Engineer: Let me set out the pair. The target is a bacterial mRNA interferase toxin of the RelE/StbE family, from a type II toxin-antitoxin system, and the binder is a 116-residue nanobody.
Target sequence: MKTRVSIAKKAEKSLNKIPKHILIQFDLWVEIIETDGLKSMQKVKGYRDHALKGERKGQRSSSLSKSWRVIYQLNEVTNQLTVEVLEVNHHEYKK
Starting binder sequence: EVQLVESGGGLVQAGGSLRLFCAASGFTVKNALMAWLRQAPGKRREWVALIDSDNDTEYADSVKDRFTISRDNAKNTVSLQMNSLKPEDTAIYFCARIHWRTRALWGQGTQVTVSS

The predicted pose of the binder on its target:
């Protein structure tokens, strides 16, 4: 069963403005999920994929770089698993 | 139908040069974000160089000052000039059109082997 990636409108706005090399990383992240499945993406150590807690419970995060994250959730619709990209965010770790 | 076809790969000695070509059909490279990526044995595909619709270019640190990406709008091609090649540059090189809405388009790749 192939997993489909969908992109919410908030994430679309971010993707139009992110650095181009991060957009390449996003496309690679999508390709792994749609070609090899969600579990294969989650095995990539560099993505540091993990479940979120608190107000974001039910959502997950993957790292596209040291400072850029994809926030997503999983939806099942008509026997198809969909990875719904909710946000693509910049996280500043340095001053 | 859209397609990317890479060519120009081969065997070259360390310190040598090689030029890769990427022919596009079904769309114009002039208006696209185009990139070269590579995949070494046992490694994941990694970004190498990009050129956008404004002719702005960016390079991965590992290839900066050695590789040059360029676009020929008349021939609808993108190329990668690779100088001062190292054994670490050995990989399958892929041309890509990058677009989040339509998914990335990838070529089949061309092998570059750099012998010591």
């Amino acid at each position: 069963m192939k997993t489909r990636v969908s992109i919410a409108k908030k994430a679309e706005k971010s993707l139009n403005k992110i650095p181009k090399h991060i957009l390449i990383q996003f496309d690679l992240w999508v390709e792994i999920i749609e070609t090899d499945g969600l579990k294969s993406m989650q095995k990539v150590k560099g993505y540091r994929d993990h479940a979120l807690k608190g107000e974001r419970k039910g959502q997950r995060s993957s790292s596209l770089s040291k400072s850029w994250r994809v926030i997503y959730q999983l939806n099942e619709v008509t026997n198809q698993l969909t990875v719904e990209v909710l946000e693509v965010n910049h996280h500043e770790y340095k001053k | 139908e859209v397609q990317l076809v890479e060519s120009g790969g081969g065997l070259v000695q360390a310190g040598g040069s090689l030029r890769l070509f990427c022919a596009a059909s079904g769309f114009t490279v002039k208006n696209a974000l185009m990139a070269w990526l590579r995949q070494a044995p046992g490694k994941r595909r990694e970004w190498v160089a990009l050129i956008d619709s404004d002719n702005d270019t960016e390079y991965a640190d590992s290839v900066k000052d050695r590789f040059t990406i360029s676009r020929d709008n008349a021939k609808n091609t993108v190329s990668l000039q690779m100088n001062s090649l190292k054994p670490e540059d050995t990989a399958i090189y892929f041309c890509a059109r990058i677009h989040w809405r339509t998914r990335a388009l990838w070529g089949q790749g061309t092998q570059v082997t750099v012998s010591s």
Which part of the target does the binder sit on?

Analyst: Mostly a helical face. The target residues involved run from E12 to E34, with V5 and I7 on strands and V44 in a loop. I24, L28 and their neighbors form a greasy stretch, ringed by charged residues such as K20, D27, E31 and E34. On the binder, L33, L50, D52 and E58 work around K20 and H21, while the third loop, from I98 to A104, covers the rest alongside several framework residues. Binder numbering simply counts along the chain. Every structure and every effect on binding discussed here comes from a prediction model, not from a laboratory test.

Engineer: In what direction, if any, would L33Y move binding to the target?

Analyst: Downward, and by a large margin, according to the prediction. L33 is in the first loop, where it rests against the target's K20. With tyrosine there, the model can no longer place the binder with confidence, so there are no new contacts to read. One inference is that the larger, more polar side chain suits this spot poorly. The start remains the baseline.

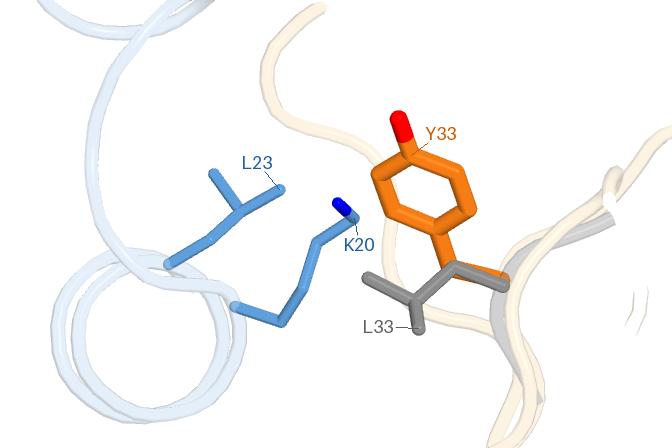
Close-up of L33Y, with the old side chain in gray, the new one in orange, and target residues K20 and L23 in blue. These views use one predicted model apiece and draw its polar contacts as dashes; the discussion ignores those that don't recur across predictions.

Engineer: Thinking about L50R + D52S + I98V for the binder. Worth it?

Analyst: Probably not; binding is predicted to fall a long way. In the baseline, L50 touches K20, H21 and I24, D52 forms a salt bridge with K20, and I98 sits against L23 and I24. None of the three replacements settles into a trustworthy position. Charge is a likely factor, since the mutant brings a positive side chain towards K20 and removes a negative one. The three substitutions can't be separated, and the baseline stands.

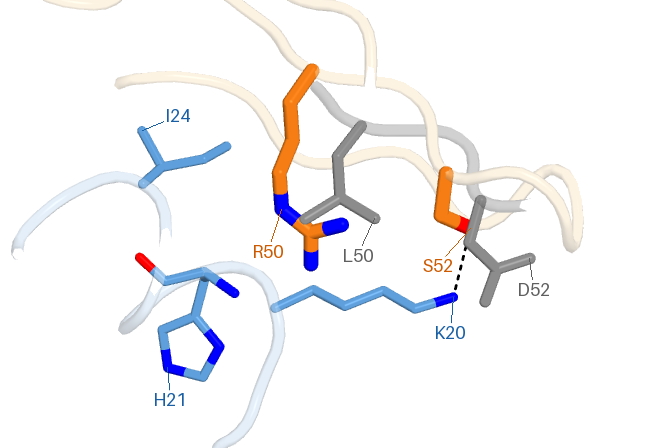
Close-up of L50R and D52S, with target residues K20, H21 and I24.

Engineer: Would the L50V + I98L variant bind the target less well than the baseline?

Analyst: Yes, less well, by the model's estimate, though the drop is not among the large ones. V50 keeps K20 and I24 but loses H21. L98 holds on to I24 and trades L23 for D27, while A104 lets go of D27. There is a gain too: the binder's E58 now forms a salt bridge with K20. Perhaps the lost contacts outweigh it, but the mutant doesn't show which substitution is responsible. Neither is kept.

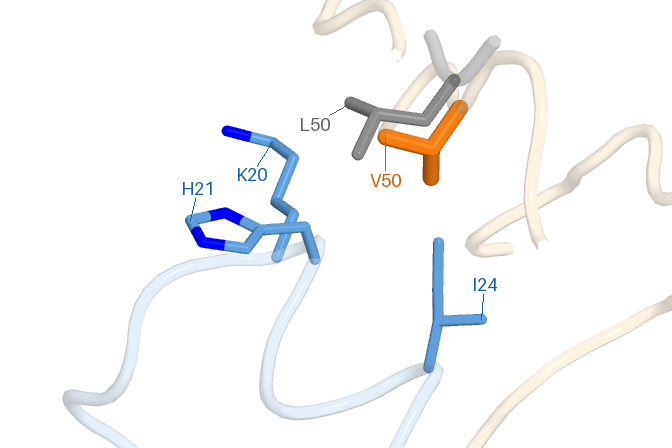
Close-up of L50V, with target residues K20, H21 and I24.

Engineer: Should I prioritize E58I + R103Q when choosing which binders to make?

Analyst: No, deprioritize it; predicted binding falls sharply. E58, in the second loop, hydrogen-bonds to H21. R103, in the third, forms a salt bridge with E34, hydrogen-bonds to the backbone of V5 and lies against V30. Neither new side chain gets a reliable placement. Both substitutions discard a charge, which probably matters on a surface this charged, but their shares of the loss are unknown. The baseline is unchanged.

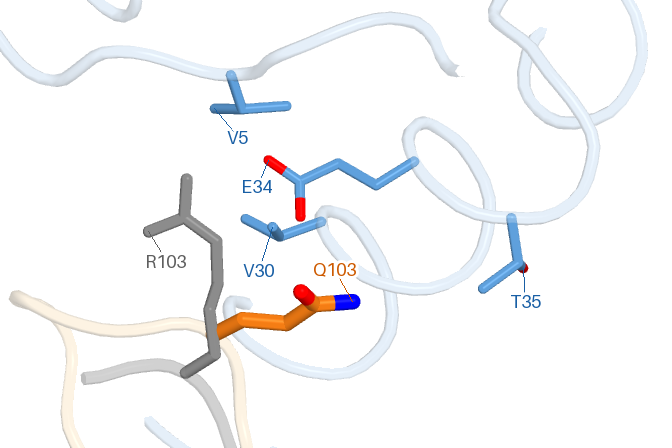
Close-up of R103Q, with target residues V5, V30, E34 and T35.

Engineer: In what direction, if any, would L50W + A104N move binding?

Analyst: Downward, the model predicts, to a moderate degree. W50 still meets K20 and I24 but not H21. N104 stays against D27 and adds a hydrogen bond to that residue's backbone, yet the extra bond doesn't rescue the mutant. R103 also loses its contact with V30. Tryptophan's bulk may be awkward at position 50, though the pairing leaves that open. Both substitutions are dropped.

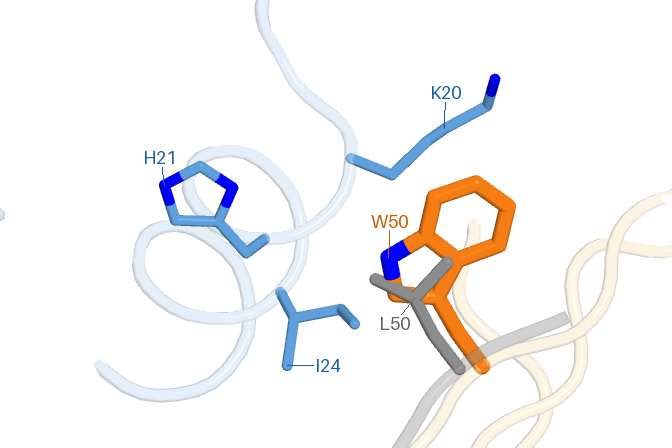
Close-up of L50W, with target residues K20, H21 and I24.

Engineer: Thinking about E58H + R103I. Worth it?

Analyst: Probably not; a large loss of binding is predicted. The same two positions are involved as in E58I + R103Q, and again the model finds no dependable arrangement. Isoleucine is greasy and uncharged, so it can't replace R103's salt bridge with E34, and histidine lacks glutamate's negative charge. Lost charge is the plausible thread, without proof of which position matters more. The baseline holds.

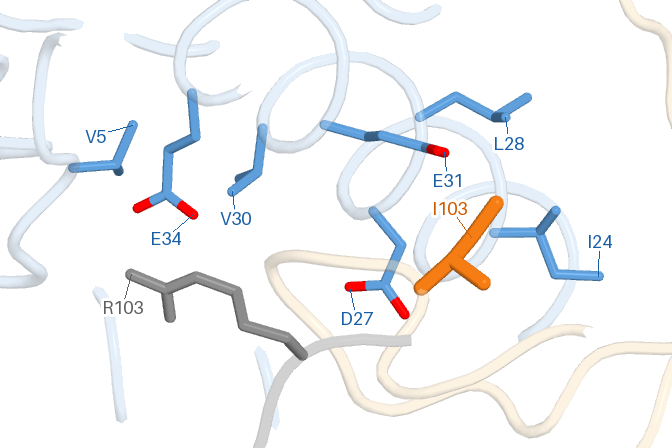
Close-up of R103I, laid onto the earlier design's pose, with target residues V5, I24, D27, L28, V30, E31 and E34.

Engineer: Would the D52W + W100F variant bind less well than the baseline?

Analyst: Yes, much less well, as predicted. D52 gives up its salt bridge with K20. W100 is the third loop's big anchor, touching I7, E12, L15, L23 and F26 and hydrogen-bonding to N16. Phenylalanine is still aromatic but can't form that side-chain hydrogen bond. The computed pose isn't reliable for either replacement, so the cause can't be assigned to one of them. Neither goes forward.

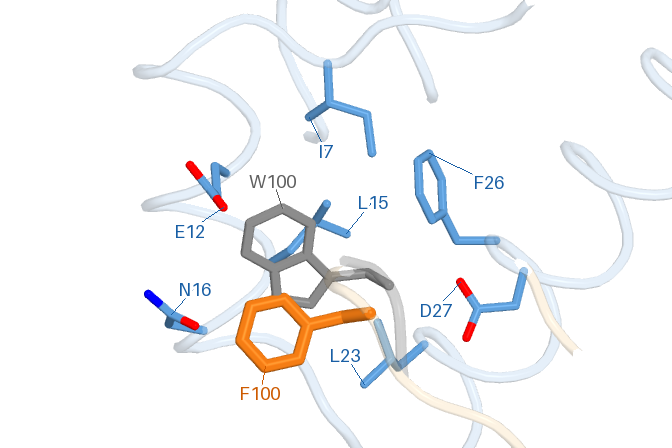
Close-up of W100F, with target residues I7, E12, L15, N16, L23, F26 and D27.

Engineer: Should I prioritize L50W + E58T + A104H?

Analyst: No, deprioritize it; the predicted drop is large. L50 loses its settled place over K20, H21 and I24, E58 its hydrogen bond to H21, and A104 its contact with D27, with nothing dependable in return. L50W also appeared in the milder L50W + A104N mutant, so E58T, A104H or the combination may add to the harm. Threonine's lack of charge is one possible reason. The baseline remains.

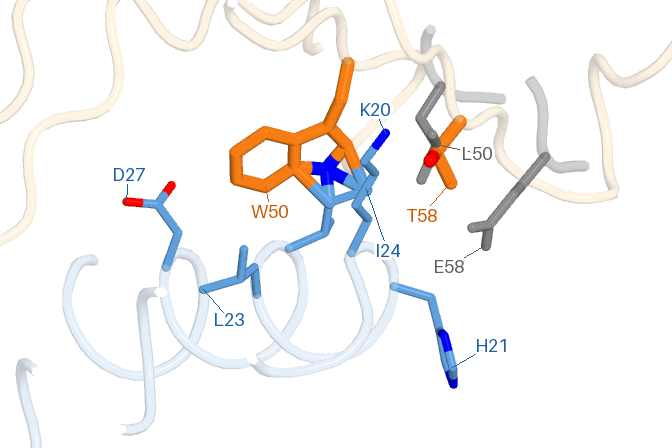
Close-up of L50W and E58T, with target residues K20, H21, L23, I24 and D27.

Engineer: In what direction, if any, would L33Y + R103S move binding?

Analyst: Downward, and far, in the model's view. L33Y alone already gives a large predicted loss, so this mutant says little about R103S. Serine is small and uncharged, which rules out the salt bridge between R103 and the target's E34, but any separate cost is hidden. No confident placement emerges for either residue. The start is still the baseline.

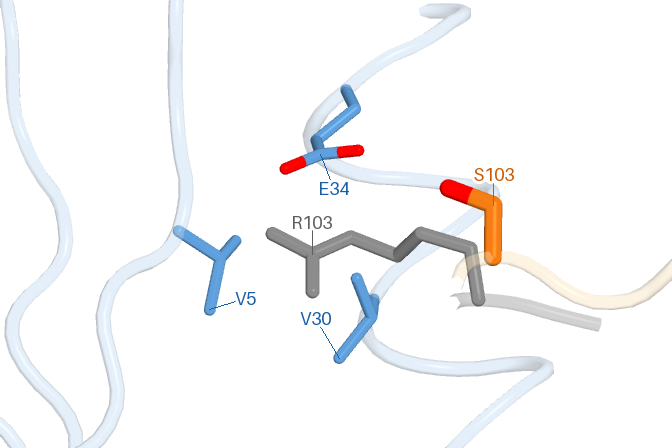
Close-up of R103S, with target residues V5, V30 and E34.

Engineer: Thinking about W100Y by itself. Worth it?

Analyst: Probably, yes; a gain in binding is predicted. Y100 keeps E12, L15 and L23 and now touches N16, but gives up I7, F26 and the hydrogen bond to N16. Elsewhere, L37 picks up I24 and R101 lies against E12. Tyrosine is smaller yet still aromatic, so it may simply fit more easily; the contact changes alone don't settle the matter. W100Y is carried forward, and the baseline now has Y100.

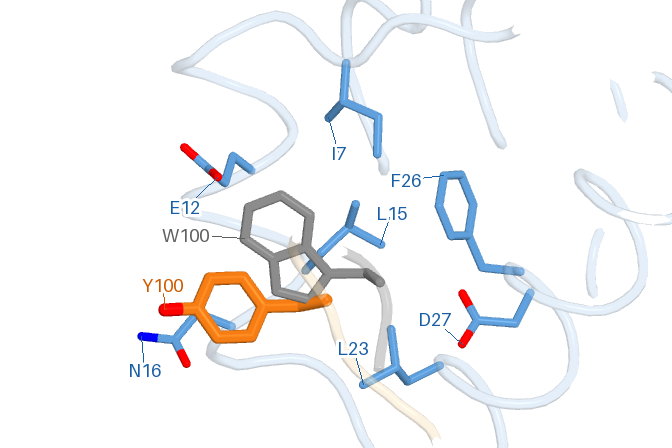
Close-up of W100Y, with target residues I7, E12, L15, N16, L23, F26 and D27.

Engineer: Would the V29I + H99S + Y100W variant bind less well than that new baseline?

Analyst: No, it would bind better, according to the prediction. Y100W restores the original tryptophan, and with it the F26 contact and the hydrogen bond to N16. S99 keeps the hydrogen bond that H99's backbone made to D27. I29, like V29 before it, has no steady contact with the target. There are costs: L37 loses I24, and R101 loses its packing and salt bridge with E12. The regained tryptophan contacts may help, but the three substitutions arrive together and none can take the credit. All three are kept, so the baseline has I29, S99 and W100.

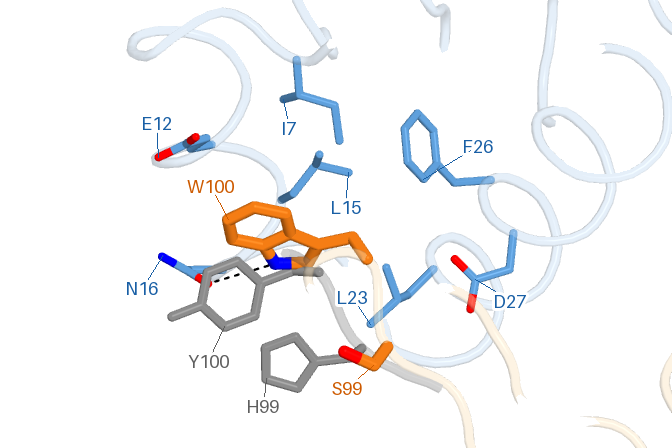
Close-up of Y100W and H99S, with target residues I7, E12, L15, N16, L23, F26 and D27.

Engineer: Should I prioritize D52W on this baseline?

Analyst: No, deprioritize it; predicted binding drops steeply. Here the substitution stands alone, so the loss belongs to it. D52 lies against K20 and pairs with its positive charge. Tryptophan is bulky and neutral, so it can't form that salt bridge, which is the likely reason the model loses confidence in the pose. D52 stays.

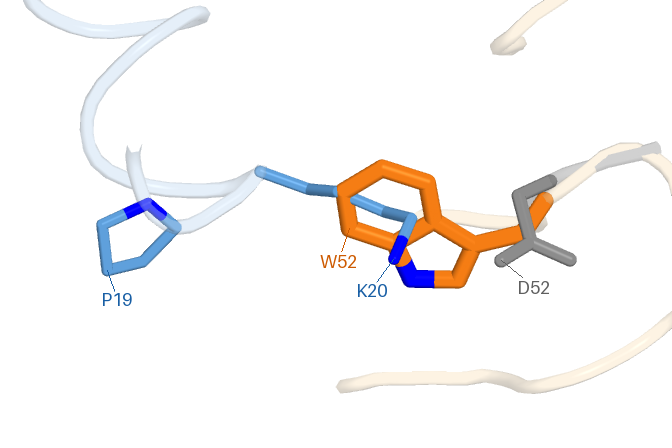
Close-up of D52W, laid onto the earlier design's pose, with target residues P19 and K20.

Engineer: In what direction, if any, would I98F + W100Y move binding?

Analyst: Downward, with a large predicted loss. F98 keeps I24 but swaps L23 for D27. Y100 retains only L15 and N16, losing E12, L23, F26 and the hydrogen bond to N16. The backbone hydrogen bond from S99 to D27 disappears as well. The bulkier F98 may disturb the loop, but the mutant can't separate its effect from that of Y100. The baseline keeps I98 and W100.

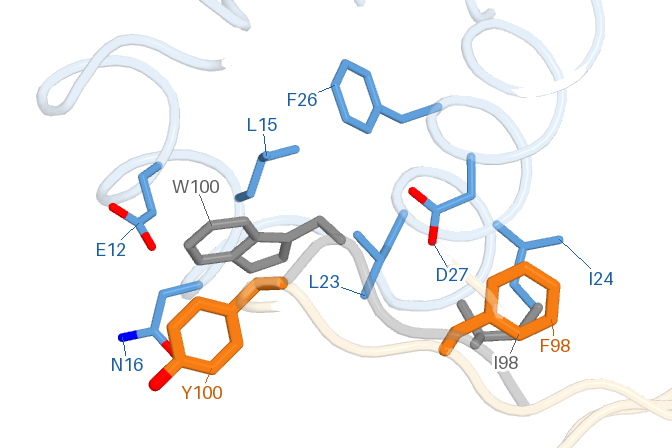
Close-up of W100Y and I98F, with target residues E12, L15, N16, L23, I24, F26 and D27.

Engineer: Thinking about E58Y. Worth it?

Analyst: Probably not; binding is predicted to fall heavily. This is a lone substitution, so the result speaks directly about position 58. The hydrogen bond to H21 is gone, and Y58 has only a faint contact with K20. Tyrosine lacks glutamate's negative charge, a sensible explanation beside a lysine. E58 is retained.

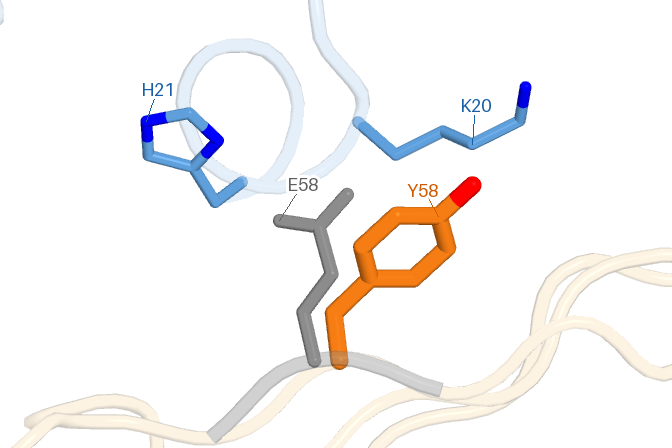
Close-up of E58Y, with target residues K20 and H21.

Engineer: Would the S99A variant bind less well than the baseline?

Analyst: Yes, less well, by a moderate predicted margin. The contacts don't explain why. A99 still makes the backbone hydrogen bond to D27, and W106 even gains contact with that residue. Alanine lacks serine's polar hydroxyl, but no recorded contact depends on it. S99 stays in the baseline.

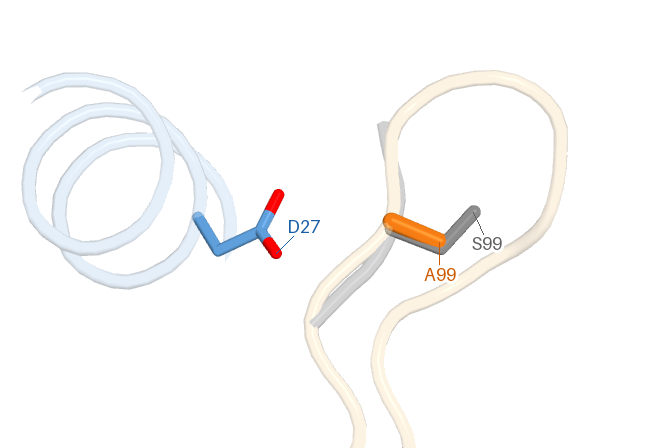
Close-up of S99A, with target residue D27.

Engineer: Should I prioritize W100Y + T102V?

Analyst: No, deprioritize it; binding is predicted to fall, though not drastically. Y100 keeps E12, L15 and the hydrogen bond to N16 but loses L23 and F26. Position 102 has no steady target contact before or after. L37 gains I24 and W106 gains D27, while R103 leaves V30 and comes near the target's R4, another positive charge. That repulsion may contribute. W100Y helped in an earlier background, but this mutant can't say whether the tyrosine or V102 is at fault. Neither is adopted.

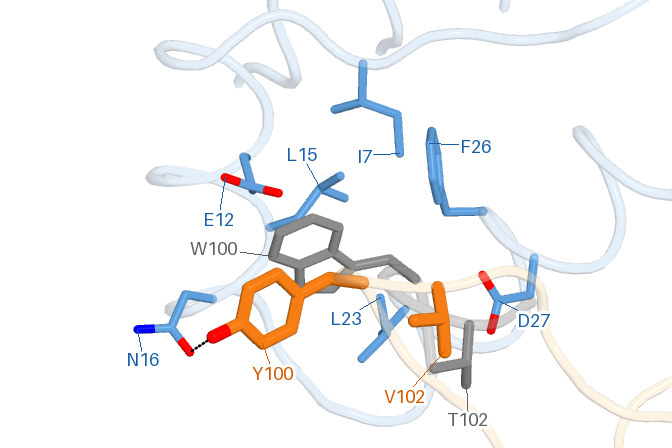
Close-up of W100Y and T102V, with target residues I7, E12, L15, N16, L23, F26 and D27.

Engineer: In what direction, if any, would L50V + T102E move binding?

Analyst: Upward, the model predicts. V50 gives up H21 but keeps K20 and I24. E58 now packs against K20 and forms a salt bridge with it, and L37 reaches I24. The smaller valine may make room for that new pairing. Even so, the same salt bridge appeared in the weaker L50V + I98L mutant, so it doesn't guarantee a gain. E102 has no steady contact, and its share is unknown. Both substitutions join the baseline.

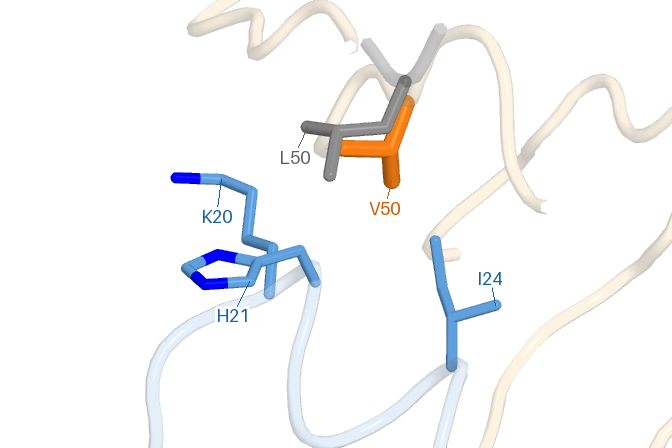
Close-up of L50V, with target residues K20, H21 and I24.

Engineer: Thinking about D52Q + I98H + R101Y on top of that. Worth it?

Analyst: Probably not; a moderate fall in binding is predicted. Q52 still touches K20 but, being neutral, can't keep the salt bridge, a likely part of the loss. H98 trades I24 for contact and a hydrogen bond with D27, while keeping L23. Y101 loses R101's hydrogen bond to N16. Around them, L33 gains I24 and W47 shifts from I24 to Q25, while V50 loses I24 and L37 loses L28. The blame can't be divided, and the baseline stands.

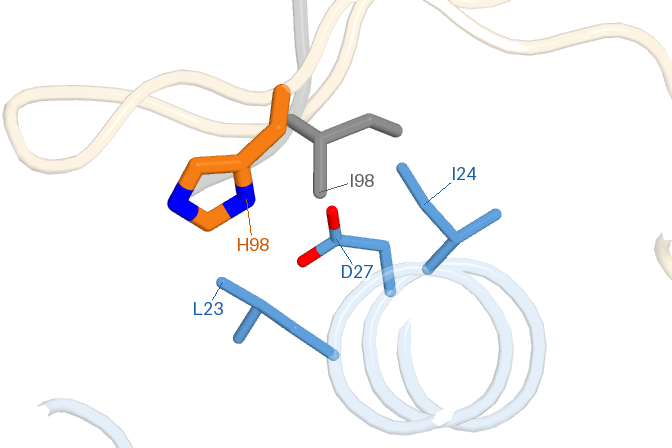
Close-up of I98H, with target residues L23, I24 and D27.

Engineer: Would the A35T + D52R + S99D variant bind less well than the baseline?

Analyst: Yes, far less well, as predicted. A35 sits against I24, D52 pairs with K20, and S99's backbone hydrogen-bonds to D27. After the change, none of the three has a position the model trusts. Like charges offer a plausible reason: R52 would face K20, and D99 would lie near D27. The individual effects remain unresolved, and nothing is carried forward.

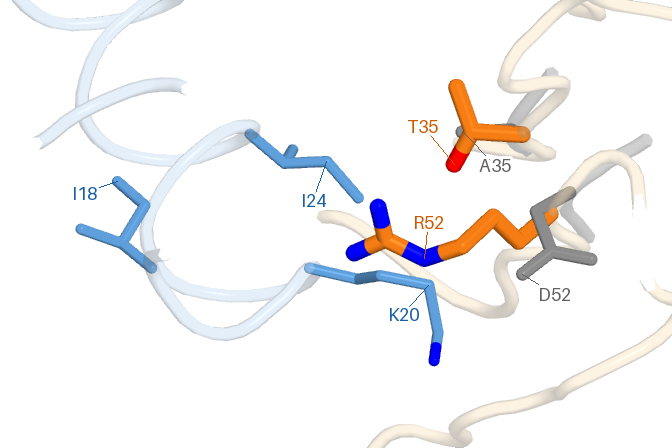
Close-up of D52R and A35T, with target residues I18, K20 and I24.

Engineer: So which design comes out on top?

Analyst: The L50V + T102E mutant, which also carries V29I and H99S. It is predicted to bind far better than the start, with a confident modelled interface.
Final binder sequence: EVQLVESGGGLVQAGGSLRLFCAASGFTIKNALMAWLRQAPGKRREWVAVIDSDNDTEYADSVKDRFTISRDNAKNTVSLQMNSLKPEDTAIYFCARISWRERALWGQGTQVTVSS

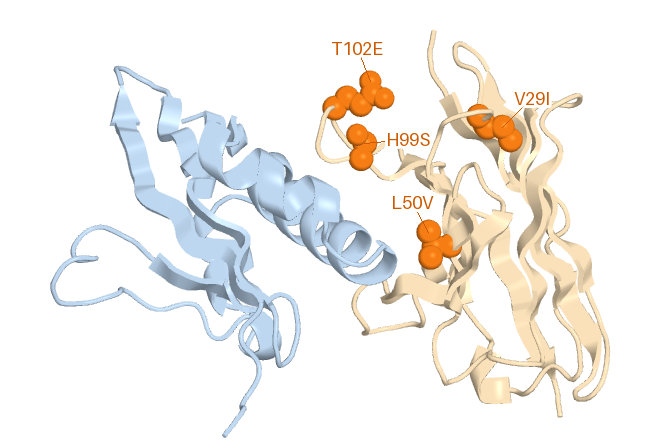
The whole final complex, with the target in pale blue, the binder in pale orange, and side chains that differ from the start as orange spheres.

Engineer: What does this target want from a binder?

Analyst: Above all, the predictions favor negative charge around the target's K20. Aspartate at 52 and glutamate at 58 look hard to replace: every mutant that changes either one falls, and D52W and E58Y do so alone. Leucine at 33 is also favored over tyrosine.

Position 50 seems to want a compact, greasy side chain. Valine appears in one better mutant and one worse one, so its partners matter; arginine and tryptophan appear only in losing combinations. Isoleucine at 98 suits the greasy patch at L23 and I24, and its replacements all lose, though never tested alone.

Position 100 favors a large aromatic. Tryptophan serves the final design, while tyrosine's effect varies with its surroundings. At 103, arginine can pair with E34, and all three neutral replacements fall, always in company. Serine at 99 is preferred to alanine, for reasons the contacts don't reveal.

What to avoid, then, is losing the negative charges near K20, placing positive ones there, or forcing bulk into position 50. The contributions of I29 and E102 remain open, since neither steadily touches the target nor was tested alone.